Engineer: The target is the HTH merR-type domain-containing protein from Nitrospiraceae, and the binder is a 91-residue minibinder. Target sequence: MSDRLLMTNDAARLLERAGPTVRYYERIGRLPAQRTADGTRLFKEEDVMKLKKELDGSKGLEAVIGV
The starting binder, which is our first parent sequence: QKLKRLTLESVIEYIKKGPEYFKAFIGEEESPQAIIDMLVVAIDNNVPRKNLSKKDRKLLDRLDNYKPKQAVKILIKLFKKYGITEFEVLV

Analyst: Every structure and every binding outcome we discuss comes from a structure prediction model; no assay has measured any of it.

Engineer: Start with D44E/L63M. D44 is on helix 3 of the binder and L63 is on helix 4. In which direction does the pair push binding?

Analyst: Upward, and by a large predicted margin, so D44E/L63M becomes the parent sequence. D44 already lies against the target's R17 and hydrogen-bonds to T21 and to the backbone of A18. E44 keeps all of that and also rests on A18 itself. M63 gains only a faint contact with the target's P20, where L63 has none. Glutamate has the same charge as aspartate on a longer side chain, which probably helps it cover more of this spot. The two mutations arrive together, though, so the gain can't be assigned to either one.

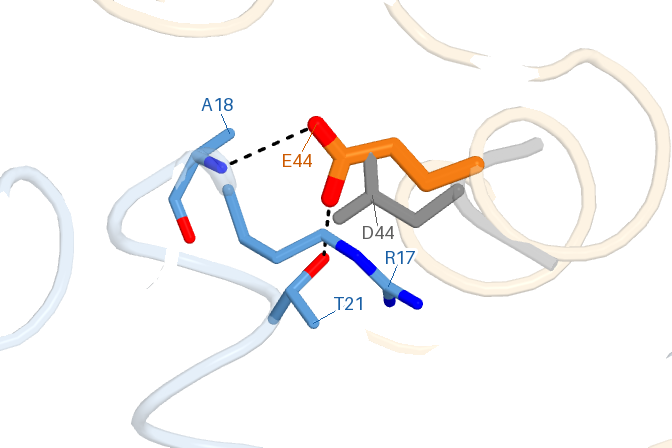
D44E in close-up, with the old side chain in gray, the new one in orange and the target's R17, A18 and T21 in blue. Throughout, dashed lines are the polar contacts of just the one model drawn; the text follows the consensus of the predictions, so the two can differ.

Engineer: Next is N45A/R62S, with N45 on helix 3 and R62 on helix 4. How does this mutant compare with the parent sequence?

Analyst: It probably underperforms the parent, which stays in place. In the parent, N45 hydrogen-bonds to the target's R17. A45 has no polar side chain to do that and only grazes V64. R62 has no steady contact with the target, and neither does S62. Elsewhere, the binder's M38 loses its contact with the target's Y24. The missing hydrogen bond may contribute, but with two mutations at once neither can be blamed.

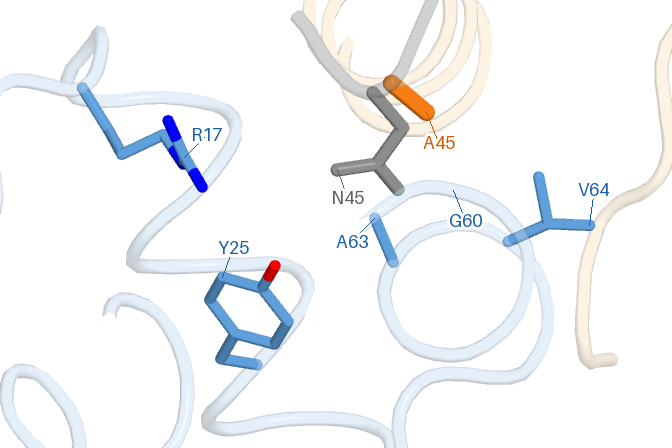
N45A in close-up, with the target's R17, Y25, G60, A63 and V64.

Engineer: Now D64N/L90M. D64 is on helix 4 and L90 is on strand 2, near the end of the chain. What is the impact on binding strength?

Analyst: Predicted binding strength decreases, and the parent sequence stands. D64 forms a salt bridge with the target's R23. N64 still hydrogen-bonds to that arginine but carries no charge to pair with it, which plausibly weakens the attraction. L90 sits against the target's I28, V64 and I65, while M90 keeps only I28. The hydrogen bond from the backbone of residue 90 to Y24 survives. Either mutation could be responsible, or both.

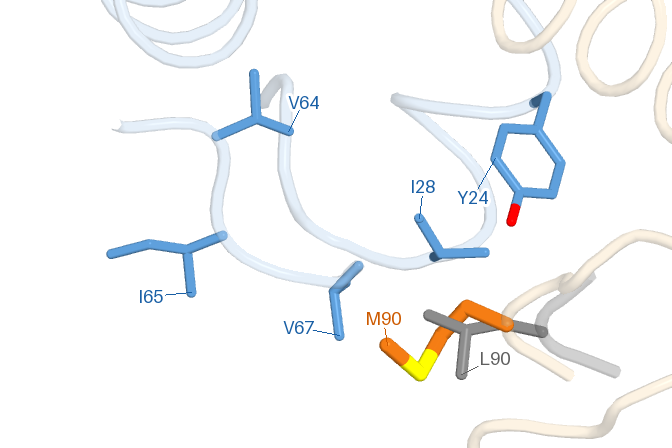
L90M in close-up, with the target's Y24, I28, V64, I65 and V67.

Engineer: Q1E changes the very first residue, in a loop. Is it affinity-enhancing, affinity-reducing or neutral toward the target?

Analyst: Affinity-reducing, according to the prediction, so the parent is unchanged. Q1 lies on the target's I28 and its side chain hydrogen-bonds to that residue's backbone. E1 loses the hydrogen bond and keeps only a glancing contact. The binder's L3 and L90 also lose their contacts with the target's I65. This mutation is alone, so the drop belongs to it. A likely reason is that a neutral polar side chain suits the greasy I28 better than a charged one.

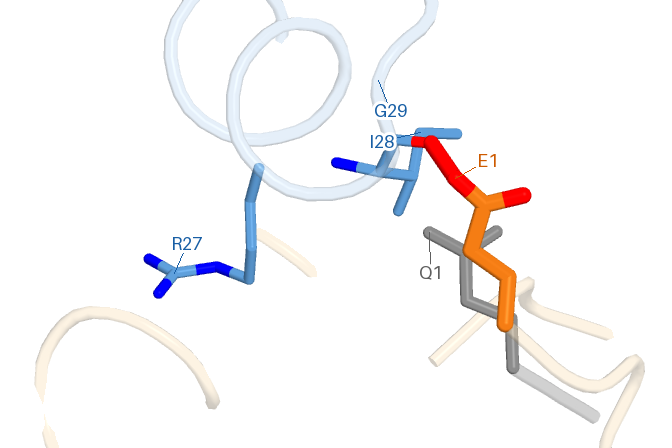
Q1E in close-up, with the target's R27, I28 and G29.

Engineer: Consider L59Y, on helix 4. Does the binder attach to the target better than before?

Analyst: No, about as before, by the model's estimate, and the parent is kept. Neither L59 nor Y59 has a steady contact with the target, which fits the flat result. The model does drop two contacts elsewhere, M38 with the target's Y24 and L90 with I65, yet the predicted outcome hardly moves. Losing those two contacts is evidently not enough to sink a design.

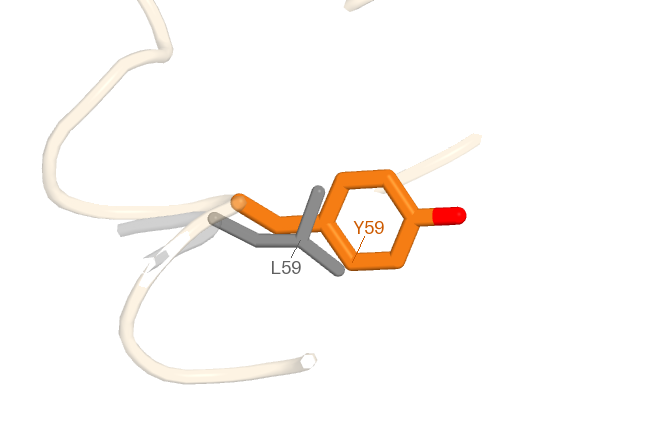
L59Y in close-up, where no target residue is close enough to be drawn.

Engineer: D61I is two positions further along helix 4. In which direction does it push binding?

Analyst: Downward, with a large predicted loss. The parent sequence remains. D61 makes only light contact with the target's R17 and A18, but with I61 the model no longer places the binder on the target with any confidence. This is a single mutation, so position 61 matters more than its few contacts suggest. Perhaps the negative charge near R17 is what counts, since isoleucine offers only a greasy surface there.

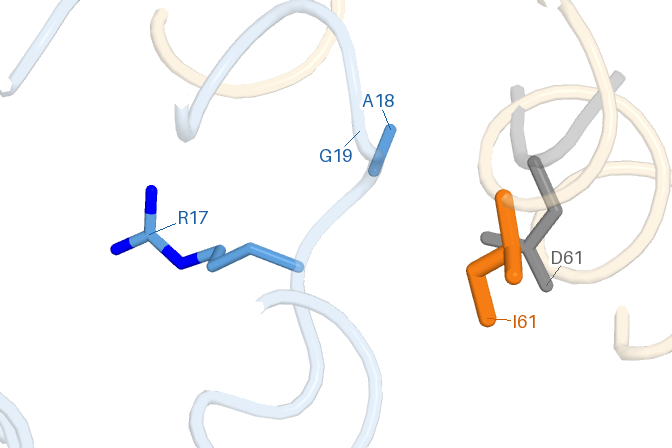
D61I in close-up, with the target's R17, A18 and G19.

Engineer: What about V41G/E44L, both on helix 3? How does the mutant compare with the parent?

Analyst: It probably underperforms by a wide margin, and the parent holds. V41 rests on the target's T21 and Y24, and E44 provides the hydrogen bonds to T21 and the A18 backbone. The mutant has no reliable predicted placement, so there are no new contacts to compare. Leucine can't replace glutamate's charge or its side-chain hydrogen bonds, and glycine has no side chain to fill V41's place. Both losses are plausible causes, and this mutant can't separate them.

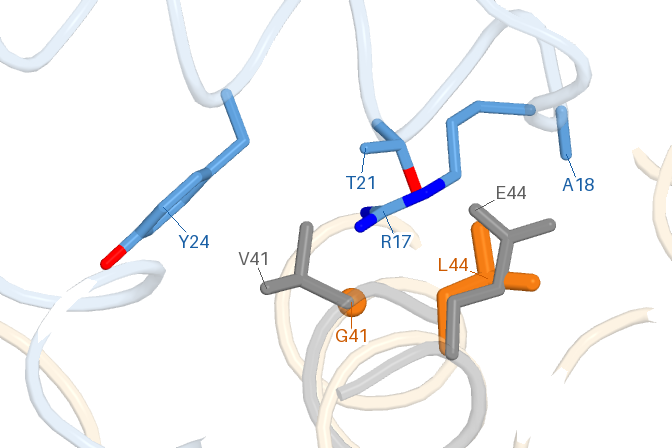
E44L and V41G laid onto the earlier design's pose, with the target's R17, A18, T21 and Y24.

Engineer: E88D, on strand 2, keeps the charge and shortens the side chain. What does it do to binding strength?

Analyst: Predicted binding strength decreases, so the parent stays. E88 lightly touches the target's L61 and V64, while D88 has no steady contact with the target at all. As a lone mutation with the charge unchanged, it points to length: aspartate is probably too short to reach.

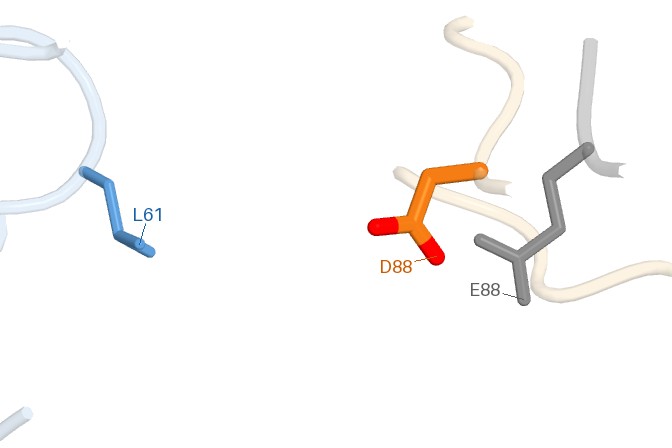
E88D in close-up, with the target's L61.

Engineer: K23H/L90F pairs a helix 2 residue with the strand 2 position we saw earlier. Enhancing, reducing or neutral?

Analyst: Neutral, as predicted, and the parent is retained. Residue 23 has no steady target contact as lysine or as histidine. F90 keeps the backbone hydrogen bond to the target's Y24 and the contact with I28, but gives up V64 and I65. M90 had the same contacts, in a mutant that did worse. That shifts some suspicion for the earlier loss towards D64N, without proving it.

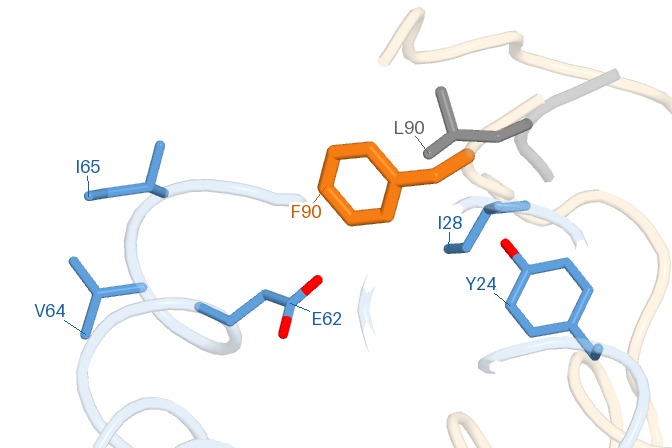
L90F in close-up, with the target's Y24, I28, E62, V64 and I65.

Engineer: Take V40Y/E44H, on helix 3. Does this one attach better than the parent?

Analyst: No, it is predicted to attach much less well, and the parent sequence carries on. V40 sits against the target's P20, and E44 makes its usual contacts with R17, A18 and T21. With both replaced, the model finds no dependable placement. Tyrosine is much bulkier than valine, and histidine lacks glutamate's negative charge beside R17. Either could be the problem, and the pair doesn't say which.

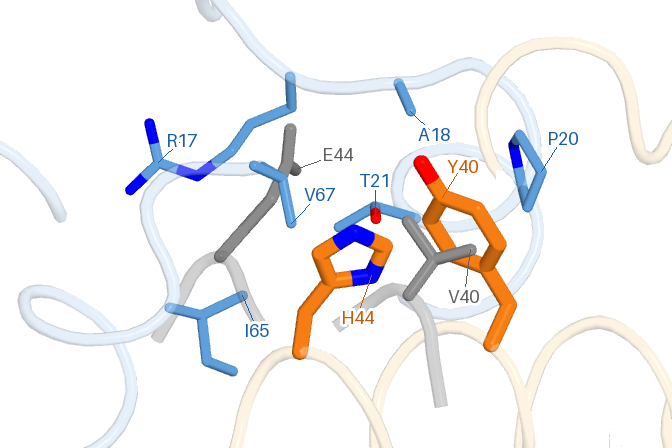
V40Y and E44H in close-up, with the target's R17, A18, P20, T21, I65 and V67.

Engineer: E44Y/V91L tries an aromatic residue at 44 and changes the last residue of the chain. Which way does binding go?

Analyst: Downward, again by a large predicted margin, so the parent is unchanged. The confident placement disappears. V91 has no steady contact with the target, so suspicion falls on E44Y, although the pairing leaves that unproven. Tyrosine can't supply the negative charge that glutamate places next to the target's R17.

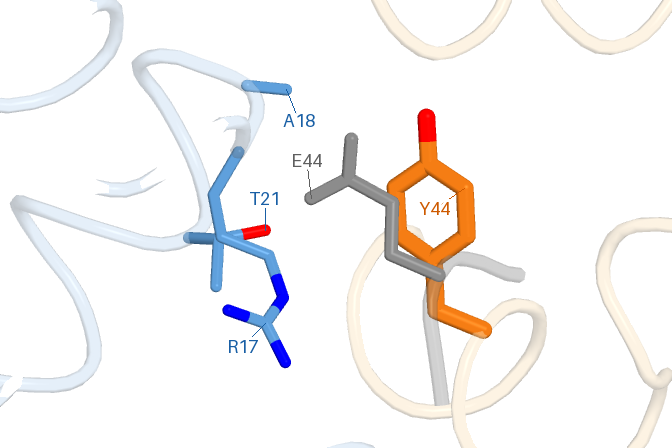
E44Y in close-up, with the target's R17, A18 and T21.

Engineer: I15E/F25Y changes helix 1 and helix 2. How does it compare with the parent?

Analyst: It probably outperforms the parent, so I15E/F25Y joins D44E/L63M in the new parent sequence. The contacts don't explain why: neither position has a steady contact with the target, before or after. Both mutations make the binder more polar, but whether that is the reason, and which one matters, stays open.

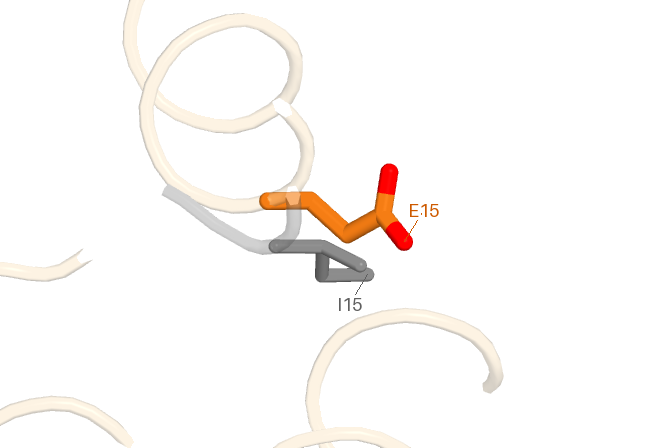
I15E in close-up, where no target residue is close enough to be drawn.

Engineer: On that new parent, D37Q/V41I changes two helix 3 residues. What is the effect on binding strength?

Analyst: Predicted binding strength decreases sharply, and the parent stays. D37 lies on the target's P20 and R23 and forms a salt bridge with R23. V41 rests on T21, Y24 and Y25. In the mutant the confident placement is gone. Glutamine is neutral, so it can't keep the salt bridge, and isoleucine is larger than valine in a spot already in contact with the target. The two effects can't be told apart.

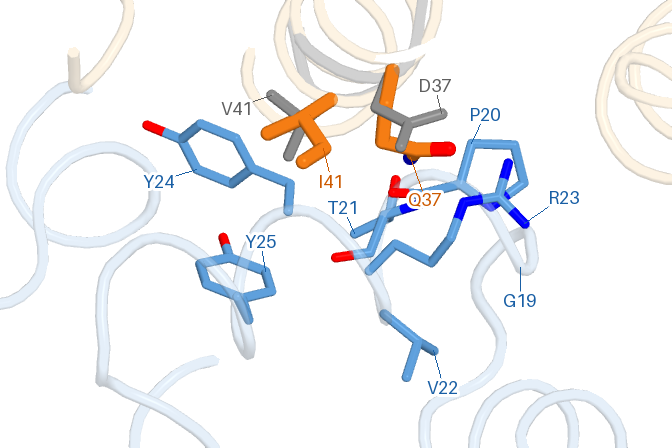
D37Q and V41I laid onto the earlier design's pose, with the target's G19, P20, T21, V22, R23, Y24 and Y25.

Engineer: V41A makes the same position smaller, on its own. How would you classify it?

Analyst: Affinity-enhancing, by prediction, so V41A is carried forward into the parent sequence. A41 still touches the target's T21 and Y24 but leaves Y25, and its backbone now hydrogen-bonds to T21. Nearby, the backbone of A34 gains a hydrogen bond to the target's R27. N45 gives up its hydrogen bond to R17 and moves its contact from V64 to L61. The gain belongs to this mutation alone, and a smaller side chain perhaps lets the helix settle better here.

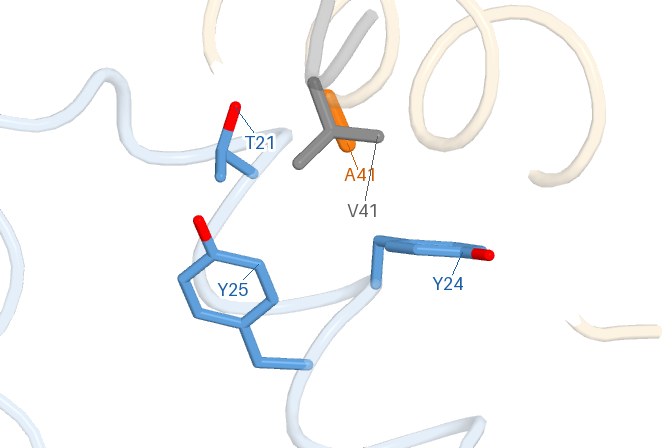
V41A in close-up, with the target's T21, Y24 and Y25.

Engineer: With A41 in the parent, N45A/L90F revisits two familiar positions. Does the binder attach better?

Analyst: No, about as before in the model's view, and the parent is kept. N45 now hydrogen-bonds to the target's Y25 and touches L61, whereas A45 rests on E62 instead. F90 keeps I28 and the backbone hydrogen bond to Y24 but loses I65. Those losses come without a clear predicted cost, so neither side chain looks critical.

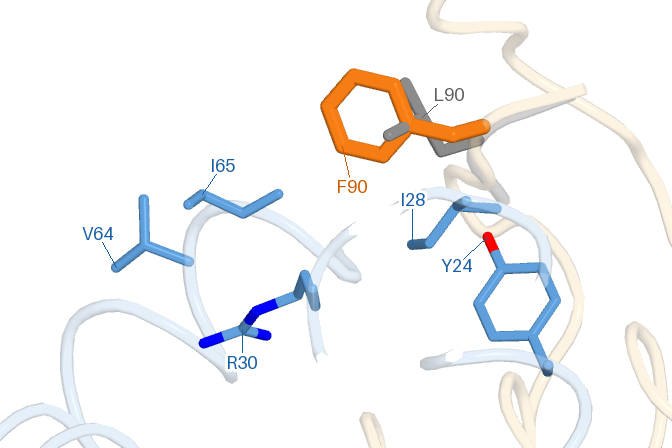
L90F in close-up, with the target's Y24, I28, R30, V64 and I65.

Engineer: S31T/N45A combines a loop residue with position 45. Which direction?

Analyst: Nowhere; predicted binding stays put, and so does the parent. Residue 31 has no steady target contact in either form. A45 loses the side-chain hydrogen bond to the target's Y25, but its backbone bonds to the backbone of G60 and it touches V64. The binder's E88 also picks up L61. These new contacts may offset the loss.

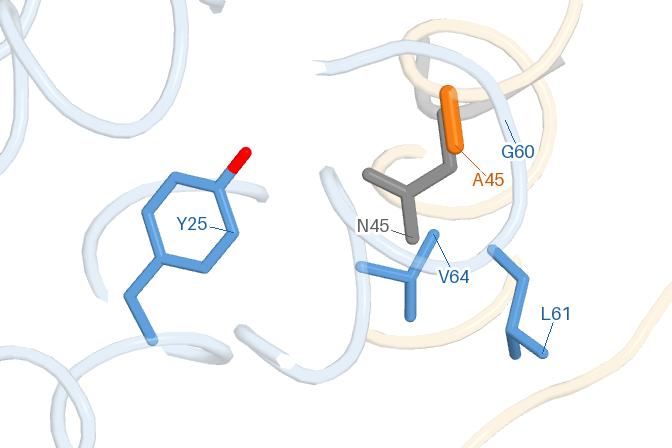
N45A in close-up, with the target's Y25, G60, L61 and V64.

Engineer: And Y21A/N45A, with Y21 on helix 2?

Analyst: It probably matches the parent, which is unchanged. Residue 21 has no steady contact with the target before or after. A45 trades Y25 and L61 for V64, and the A34 backbone loses its hydrogen bond to the target's R27, again without a clear cost. N45A has now come out level in three different pairs, so the drop seen with R62S may owe more to R62S or to the earlier parent.

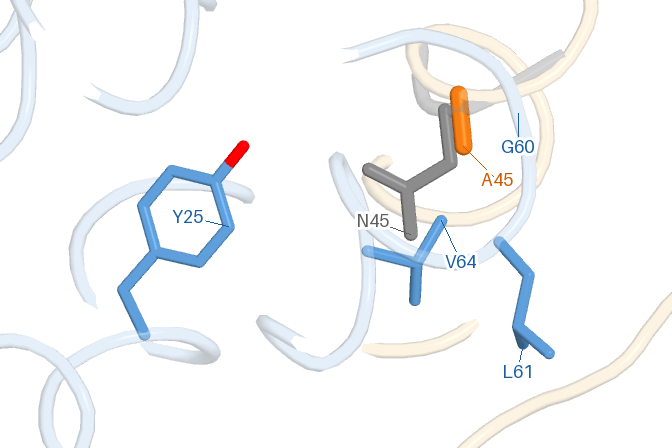
N45A in close-up, with the target's Y25, G60, L61 and V64.

Engineer: Which design is the overall best, then?

Analyst: The parent sequence as it now stands, with D44E/L63M, I15E/F25Y and V41A. It is predicted to bind far better than the starting design, with a confident interface. Its sequence: QKLKRLTLESVIEYEKKGPEYFKAYIGEEESPQAIIDMLVAAIENNVPRKNLSKKDRKLLDRMDNYKPKQAVKILIKLFKKYGITEFEVLV

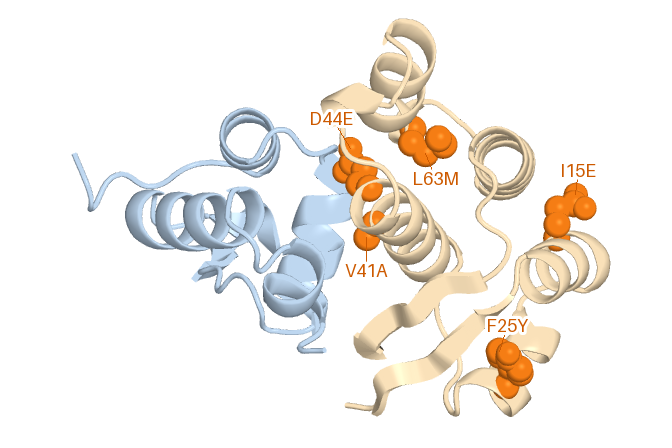
The whole final complex, with the target in pale blue, the binder in pale orange and the side chains that differ from the start as orange spheres.

Engineer: So what does this target want from a binder?

Analyst: The predictions favor acids facing its arginines. D37 and D64 pair with R23, E30 pairs with R27, and E44 lies on R17 while bonding to T21 and the A18 backbone. Keep glutamate at 44: leucine, histidine and tyrosine all came with a lost placement, though always alongside a second mutation. Keep D61 too, since isoleucine there fails on its own. D37 and D64 are best left charged, with less certainty, because their replacements were tested only in pairs.

Helix 3 also needs side chains of the right size. Alanine at 41 is favored over valine, while glycine and isoleucine appeared only in failing pairs. A small greasy residue at 40 suits P20, and tyrosine there is a risk.

At the edges, Q1 should stay neutral and polar beside I28, and E88 should keep its length. Position 90 wants a greasy side chain against I28; leucine and phenylalanine both serve, while methionine is doubtful. Position 45 is forgiving, and so is 59, which lies away from the target. The gain from I15E/F25Y is a reminder that contacts don't account for everything.